# Mutating a nanobody against a bacterial methylase

The target is a bacterial pseudaminic acid biosynthesis-associated methylase: MIEFGANRGMNLQALQLLMPSTKQNAIEINDTAVAELQKIIPLEHIFHQSILAWSSPQQWDLTLIKGVLIHINPDELANVYQKLVGSCKKYLLLVEYYNPSPMMVSYRGHSERLYKRDFAGEIMASYPQMKLINYGFMYKGDKNFPQDDLTYFLLEKNPSTQ

The starting nanobody, numbered sequentially along its chain: QVQLVESGGGLVQAGDSLTLSCAASGRTRGTLSYGWFRQHPGKEREFVASIFVLSDSTYYADSVKGRFTISRDDVKNMVYLQMNSLKPEDTAVYYCAALRRLIGLRSPEEADYWGQGTQVTVSS

Predicted starting complex, target first:
Amino acid sequence: MIEFGANRGMNLQALQLLMPSTKQNAIEINDTAVAELQKIIPLEHIFHQSILAWSSPQQWDLTLIKGVLIHINPDELANVYQKLVGSCKKYLLLVEYYNPSPMMVSYRGHSERLYKRDFAGEIMASYPQMKLINYGFMYKGDKNFPQDDLTYFLLEKNPSTQ
Amino acid sequence: QVQLVESGGGLVQAGDSLTLSCAASGRTRGTLSYGWFRQHPGKEREFVASIFVLSDSTYYADSVKGRFTISRDDVKNMVYLQMNSLKPEDTAVYYCAALRRLIGLRSPEEADYWGQGTQVTVSS
Repeated sequence: MIEFGANRGMNLQALQLLMPSTKQNAIEINDTAVAELQKIIPLEHIFHQSILAWSSPQQWDLTLIKGVLIHINPDELANVYQKLVGSCKKYLLLVEYYNPSPMMVSYRGHSERLYKRDFAGEIMASYPQMKLINYGFMYKGDKNFPQDDLTYFLLEKNPSTQ
Repeated sequence: QVQLVESGGGLVQAGDSLTLSCAASGRTRGTLSYGWFRQHPGKEREFVASIFVLSDSTYYADSVKGRFTISRDDVKNMVYLQMNSLKPEDTAVYYCAALRRLIGLRSPEEADYWGQGTQVTVSS
């Protein structure tokens, strides 16, 4: 699997409960976060660069992005969507604050902004091979993903016709 | 929304092998875990094995680890339990279960869908 914007690897650690034998890979730009990631996964599985600059011909069975798309300038979303779909062999898991329409929210810290929108709907509109197979609400009562007020969207690439 | 039908149960001798099958139908394309549970007479259902769909990661109860193997065929929507080195204490009704939530399937309370069960009887 690969995670886009893995930060310190908290999501990778949580997923290890469900997928303990899965080889984990990460894209992360922050030096301090990469230093923490190295305690969890091998350095050769860490892409120490921006997701905006990252490119690879490799595909992974599961692509994960959580709490990252909301920070991306809308002008860059089409590029990030292409990288997400391109890296995905089978599954794309999006975990974000959902909004049915594009909305900008001022983030604490003044200059930072959150761009809430229907990321899953936009990906499916641009990439017909991606099909929504499951979605749900994630809250702190969920033992595997103890997070407040997040929505996950699970997309499958080229699902079987059978 | 998901239908599960078990097959492959029967009467066998201690030390024999059996393969259980579970046919999944309906809205299977959002199921995140499949599992096998068993119920001994007068007992509650207990966990046997589960498989997580996104990675095919497997989990086993200590009592069956190394003897039983869970697997799936994604194309056929089939889930299997290979049972080797069967013991009289493995005698139970075996149930297929499905879970659509993004959590681990380890207990009966977590399952969203159940099959009718198949009897396995291991004579000494």

All structures and binding changes here are computed predictions, not measurements.

## L54I+S57D

Problem: In the nanobody's CDR2, L54 packs against target Y91 and L154, while S57 grazes target residues 18–22. What does L54I+S57D do to predicted affinity?

Solution: It raises it, and this candidate becomes the parent sequence. I54 adds target M19 to its contacts. D57 rests on the target's M19–S21 loop and hydrogen-bonds to S21, including its backbone. These gains probably outweigh a salt bridge lost between binder R29 and target E156.

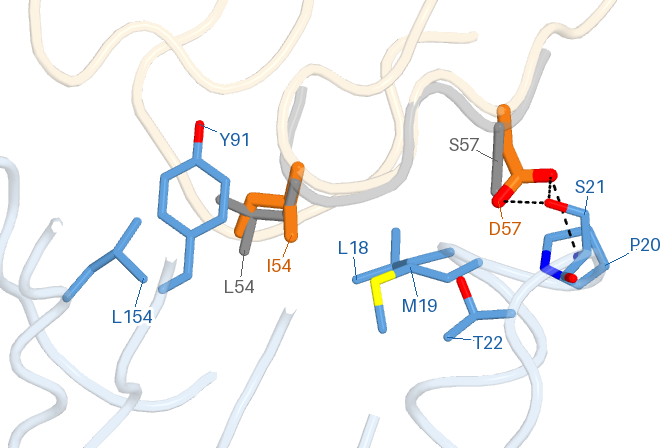
S57D and L54I near target M19, S21 and Y91, with old side chains gray, new ones orange and target residues blue. These views use one predicted model apiece and draw its polar contacts as dashes; some don't hold up in repeat predictions, and the text doesn't count them.

## R29K+L32F+R100K

Problem: In CDR1, R29 contacts target I133, P159 and S160, and L32 skims N134 and L154. CDR3's R100 backbone hydrogen-bonds to target N134. In which direction does R29K+L32F+R100K push predicted binding?

Solution: Downward. K29 forms a salt bridge with target E156, F32 packs against Y152 and L154, and K100 keeps the backbone bond. These contacts do not explain the decline.

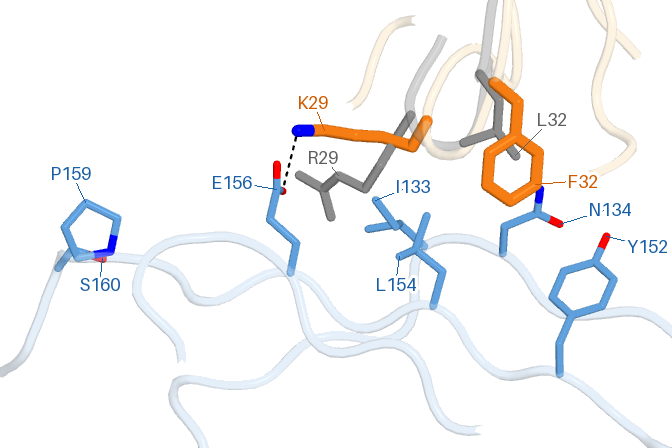
R29K and L32F near target I133, Y152, L154 and E156.

## R29K+I103M+G104T

Problem: R29 lies against target I133 and P159 and bonds to S160's backbone, while CDR3's I103 and G104 only brush target L18. Can you explain what R29K+I103M+G104T does to predicted binding?

Solution: It enhances it, making this the parent sequence. K29 packs against target I133 and E156, pairing with the latter's negative charge, while M103 and T104 remain peripheral. The salt bridge plausibly helps, though it also appears in the previous, losing candidate.

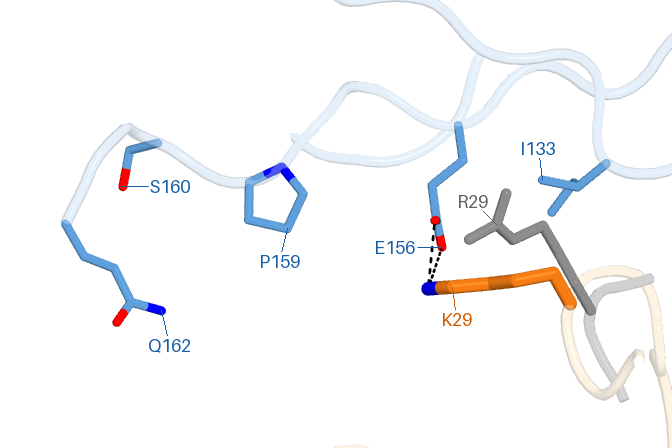
R29K near target I133, E156 and P159.

## F52Y+R101M

Problem: CDR2's F52 sits against target L18 and M19, and CDR3's R101 hardly reaches target Y152. What does F52Y+R101M do to predicted affinity?

Solution: It reduces it, so the parent sequence stays. Both positions keep their contacts, leaving the cause unclear. A hydroxyl may suit the hydrophobic patch poorly, or the lost charge may matter.

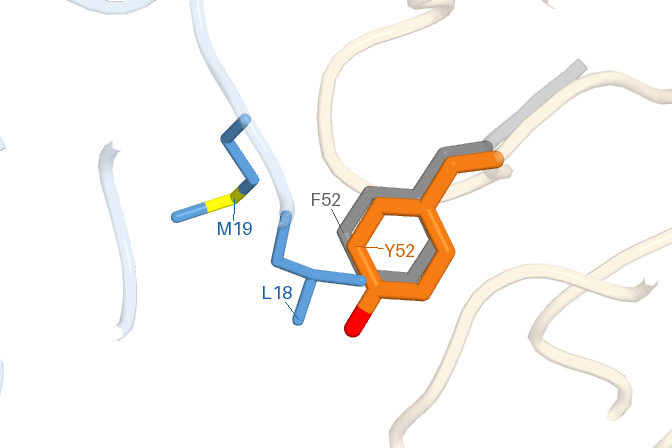
F52Y beside target L18 and M19.

## K29R+D57S

Problem: K29 pairs with target E156, and D57 hydrogen-bonds to target S21. Which way does K29R+D57S push predicted binding?

Solution: Downward. R29 touches target I133 and P159 without a salt bridge, and S57 merely skims the loop. Losing both polar anchors is the likely cause, though their shares cannot be separated.

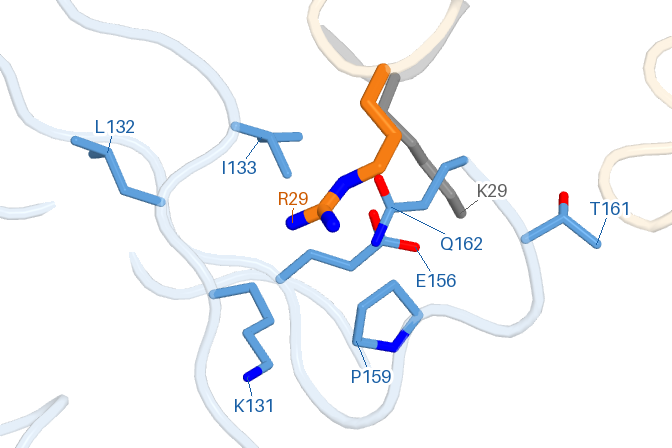
K29R near target I133, E156 and P159.

## G30R+S55Q

Problem: CDR1's G30 backbone hydrogen-bonds to target N134, and CDR2's S55 nestles against target M19. How does G30R+S55Q affect predicted binding?

Solution: It impairs it severely. No reliable bound arrangement emerges, so contacts offer no explanation. Long side chains may crowd either site.

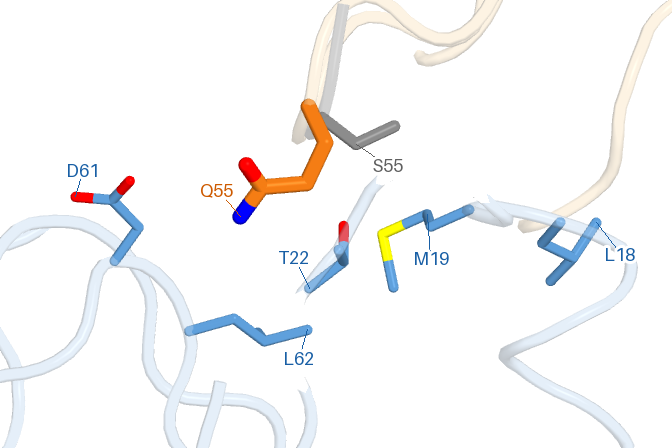
S55Q near target M19, T22 and D61.

## G30K+S55Y

Problem: Again G30 bonds to target N134 and S55 touches target M19. What does G30K+S55Y do to predicted affinity?

Solution: It reduces it sharply, and the nanobody's placement is uncertain. Added bulk is again a possible cause.

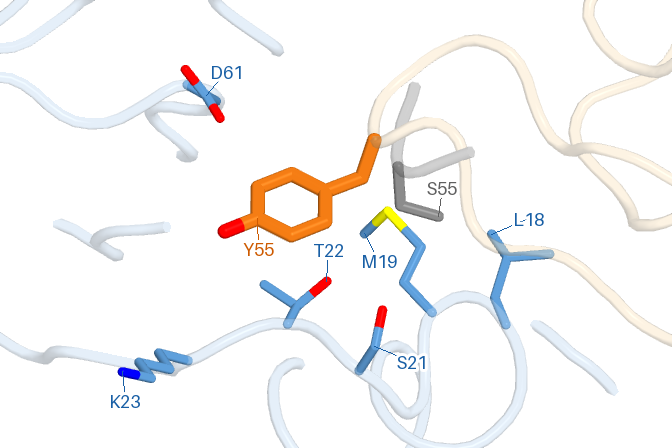
S55Y near target M19, T22 and D61.

## G30S+I54V

Problem: G30 bonds to target N134, while I54 spans target M19, Y91 and L154. In which direction does G30S+I54V push predicted binding?

Solution: Downward. S30 keeps the backbone bond, but V54 no longer reaches target L154. Binder L32 gains contact with target N134, while binder K29 packs less against E156. Valine may underfill the hydrophobic patch, although G30S could contribute.

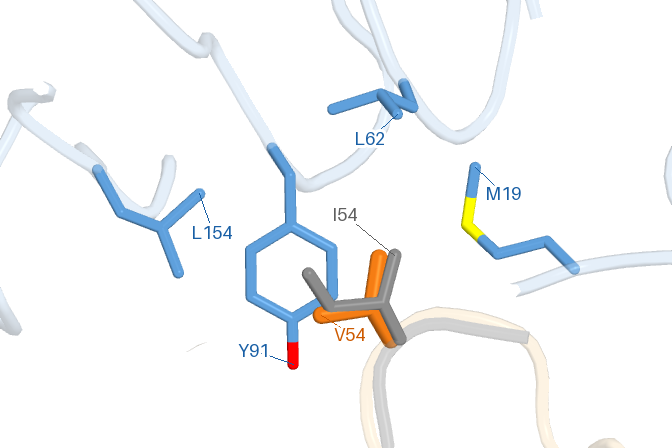
I54V among target M19, L62, Y91 and L154.

## K29W+M103H

Problem: K29 contacts target I133 and E156, and M103 grazes target L18. How would you expect K29W+M103H to affect binding?

Solution: It impairs predicted binding. W29 retains target I133, and H103 stays marginal. Neutral tryptophan cannot form the E156 salt bridge, which probably accounts for the decline.

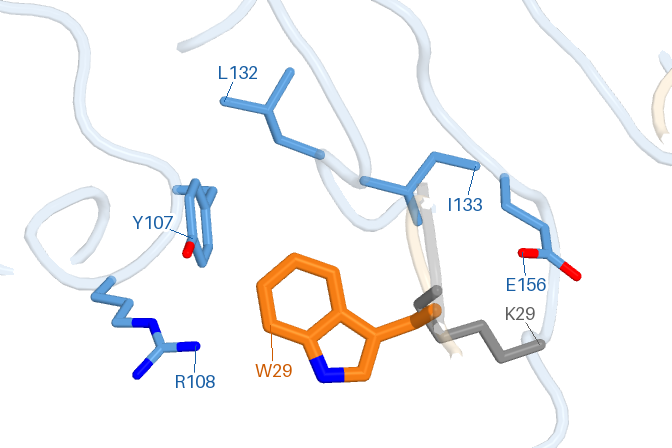
K29W near target I133 and E156.

## S55K+R100K

Problem: S55 touches target M19, and R100's backbone bonds to target N134. What does S55K+R100K do to predicted affinity?

Solution: It reduces it greatly. K55 leaves M19 for a salt bridge with target D61, K100 keeps its bond, and binder G30 gains a backbone bond to target I133. However, binder K29 loses packing against I133 and E156, as does binder D57 against S21. The new charge pair seems to come at the cost of overall fit.

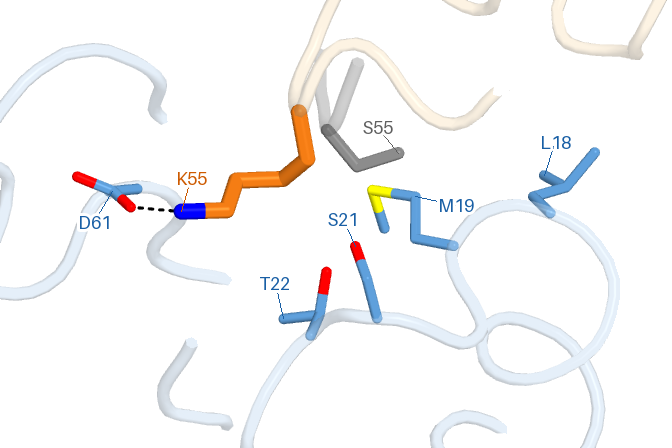
S55K near target M19 and D61.

## K29T+G30V+D57I

Problem: K29, G30 and D57 make polar contacts with target E156, N134 and S21, respectively. Which way does K29T+G30V+D57I push predicted binding?

Solution: Steeply downward, with no trustworthy complex to inspect. Threonine cannot form the salt bridge and isoleucine's side chain cannot hydrogen-bond, so both anchors are presumably gone.

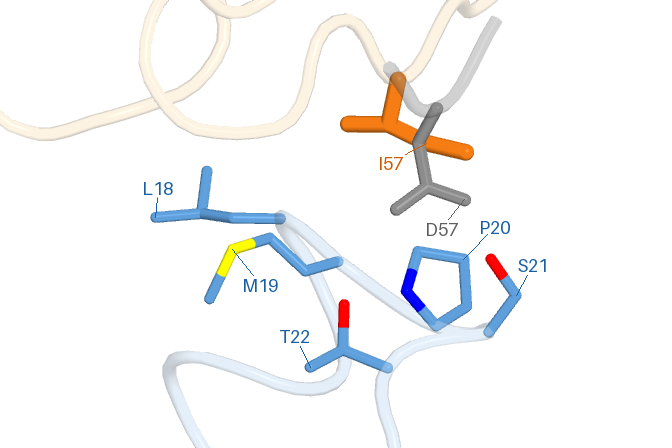
D57I beside target M19, P20 and S21.

## S55R+R100Y+L102G

Problem: S55 meets target M19, R100 bonds to target N134, and CDR3's L102 leans on target Y152. How does S55R+R100Y+L102G affect predicted binding?

Solution: It impairs it severely, and the binding geometry is unresolved. Bulk at 55 and the loss of leucine's hydrophobic surface are both plausible causes.

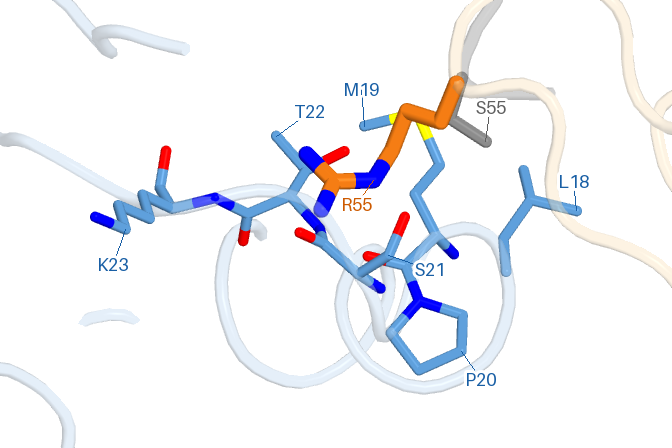
S55R near target M19 and T22, with the candidate superimposed on the parent sequence's pose.

## K29R+G30S+D57T

Problem: K29 pairs with target E156, G30 bonds to N134, and D57 grips the target's M19–S21 loop. What does K29R+G30S+D57T do to predicted affinity?

Solution: It reduces it sharply. S30 bonds to and packs against target N134, but R29 misses E156 and T57 packs only against P20. Binder I54 also loses target M19, and framework D74 loses its salt bridge with target K90, suggesting widespread loosening.

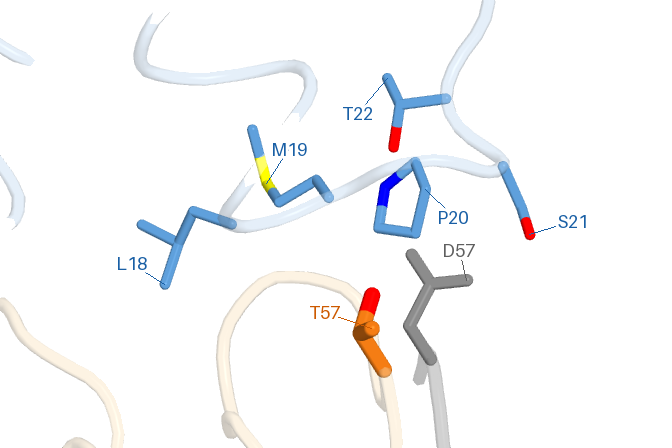
D57T beside target M19, P20 and S21.

## V53R+S55F

Problem: CDR2's V53 scarcely contacts target Y91, and S55 rests on target M19. In which direction does V53R+S55F push predicted binding?

Solution: Far downward. R53 hydrogen-bonds to target Y91 and pairs with E156, while F55 covers M19, T22, D61 and L62. Yet binder K29 loses E156, and binder D57 loses packing against S21. The larger residues apparently displace more useful contacts.

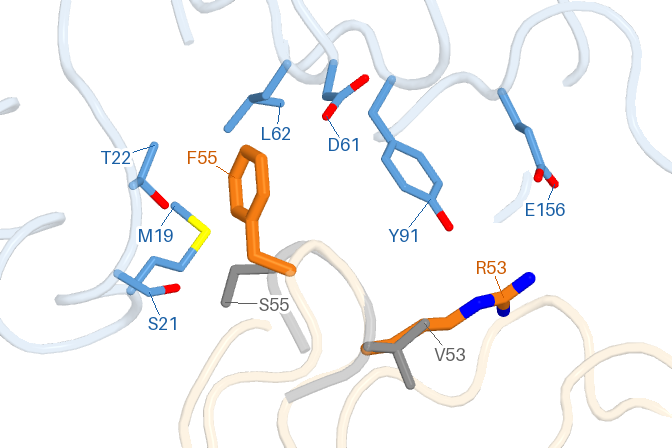
S55F and V53R near target M19, L62, Y91 and E156.

## G30S+F52P+D57P

Problem: G30 bonds to target N134, F52 covers target L18 and M19, and D57 bonds to target S21. Can you explain what G30S+F52P+D57P does to predicted binding?

Solution: It impairs it severely, leaving no dependable docked structure. The prolines remove an aromatic ring and a carboxylate, and may distort CDR2.

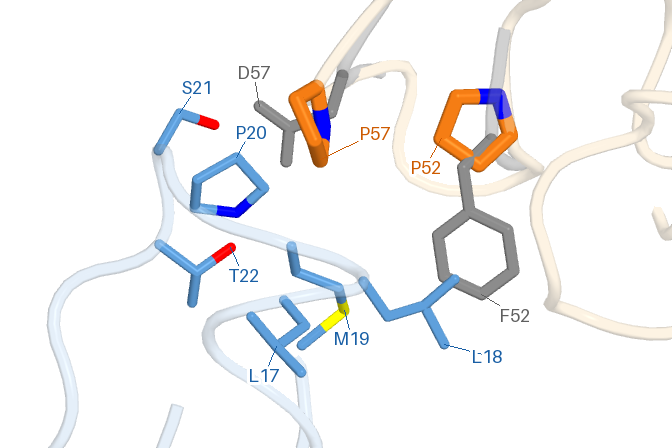
D57P and F52P near target L18, M19 and S21, with the candidate superimposed on the parent sequence's pose.

## What this target wants

The best design carries R29K+L54I+S57D+I103M+G104T. It is predicted to bind far better than the start, with moderate confidence in its interface.

Its sequence: QVQLVESGGGLVQAGDSLTLSCAASGRTKGTLSYGWFRQHPGKEREFVASIFVISDDTYYADSVKGRFTISRDDVKNMVYLQMNSLKPEDTAVYYCAALRRLMTLRSPEEADYWGQGTQVTVSS

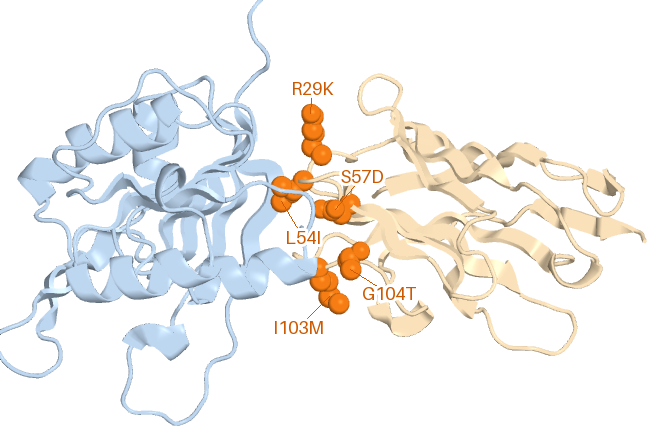
The final complex, with the target pale blue, the nanobody pale orange and side chains differing from the start as orange spheres.

The predictions favor hydrophobic packing flanked by polar anchors, although no mutation is tested alone. Binder F52, I54, L32 and L102 supply nonpolar side chains for target L18, M19, Y91, Y152 and L154. Lysine at binder position 29 suits target E156, and aspartate at 57 suits S21. The backbones of binder G30 and R100 bond to target N134, binder Y59 bonds to L18's backbone, and binder D74 pairs with K90.

The predictions also favor keeping glycine at 30 and a small serine at 55, since every candidate changing either fares worse. They argue against shortening I54, putting prolines in CDR2, or adding contacts that displace K29 and D57.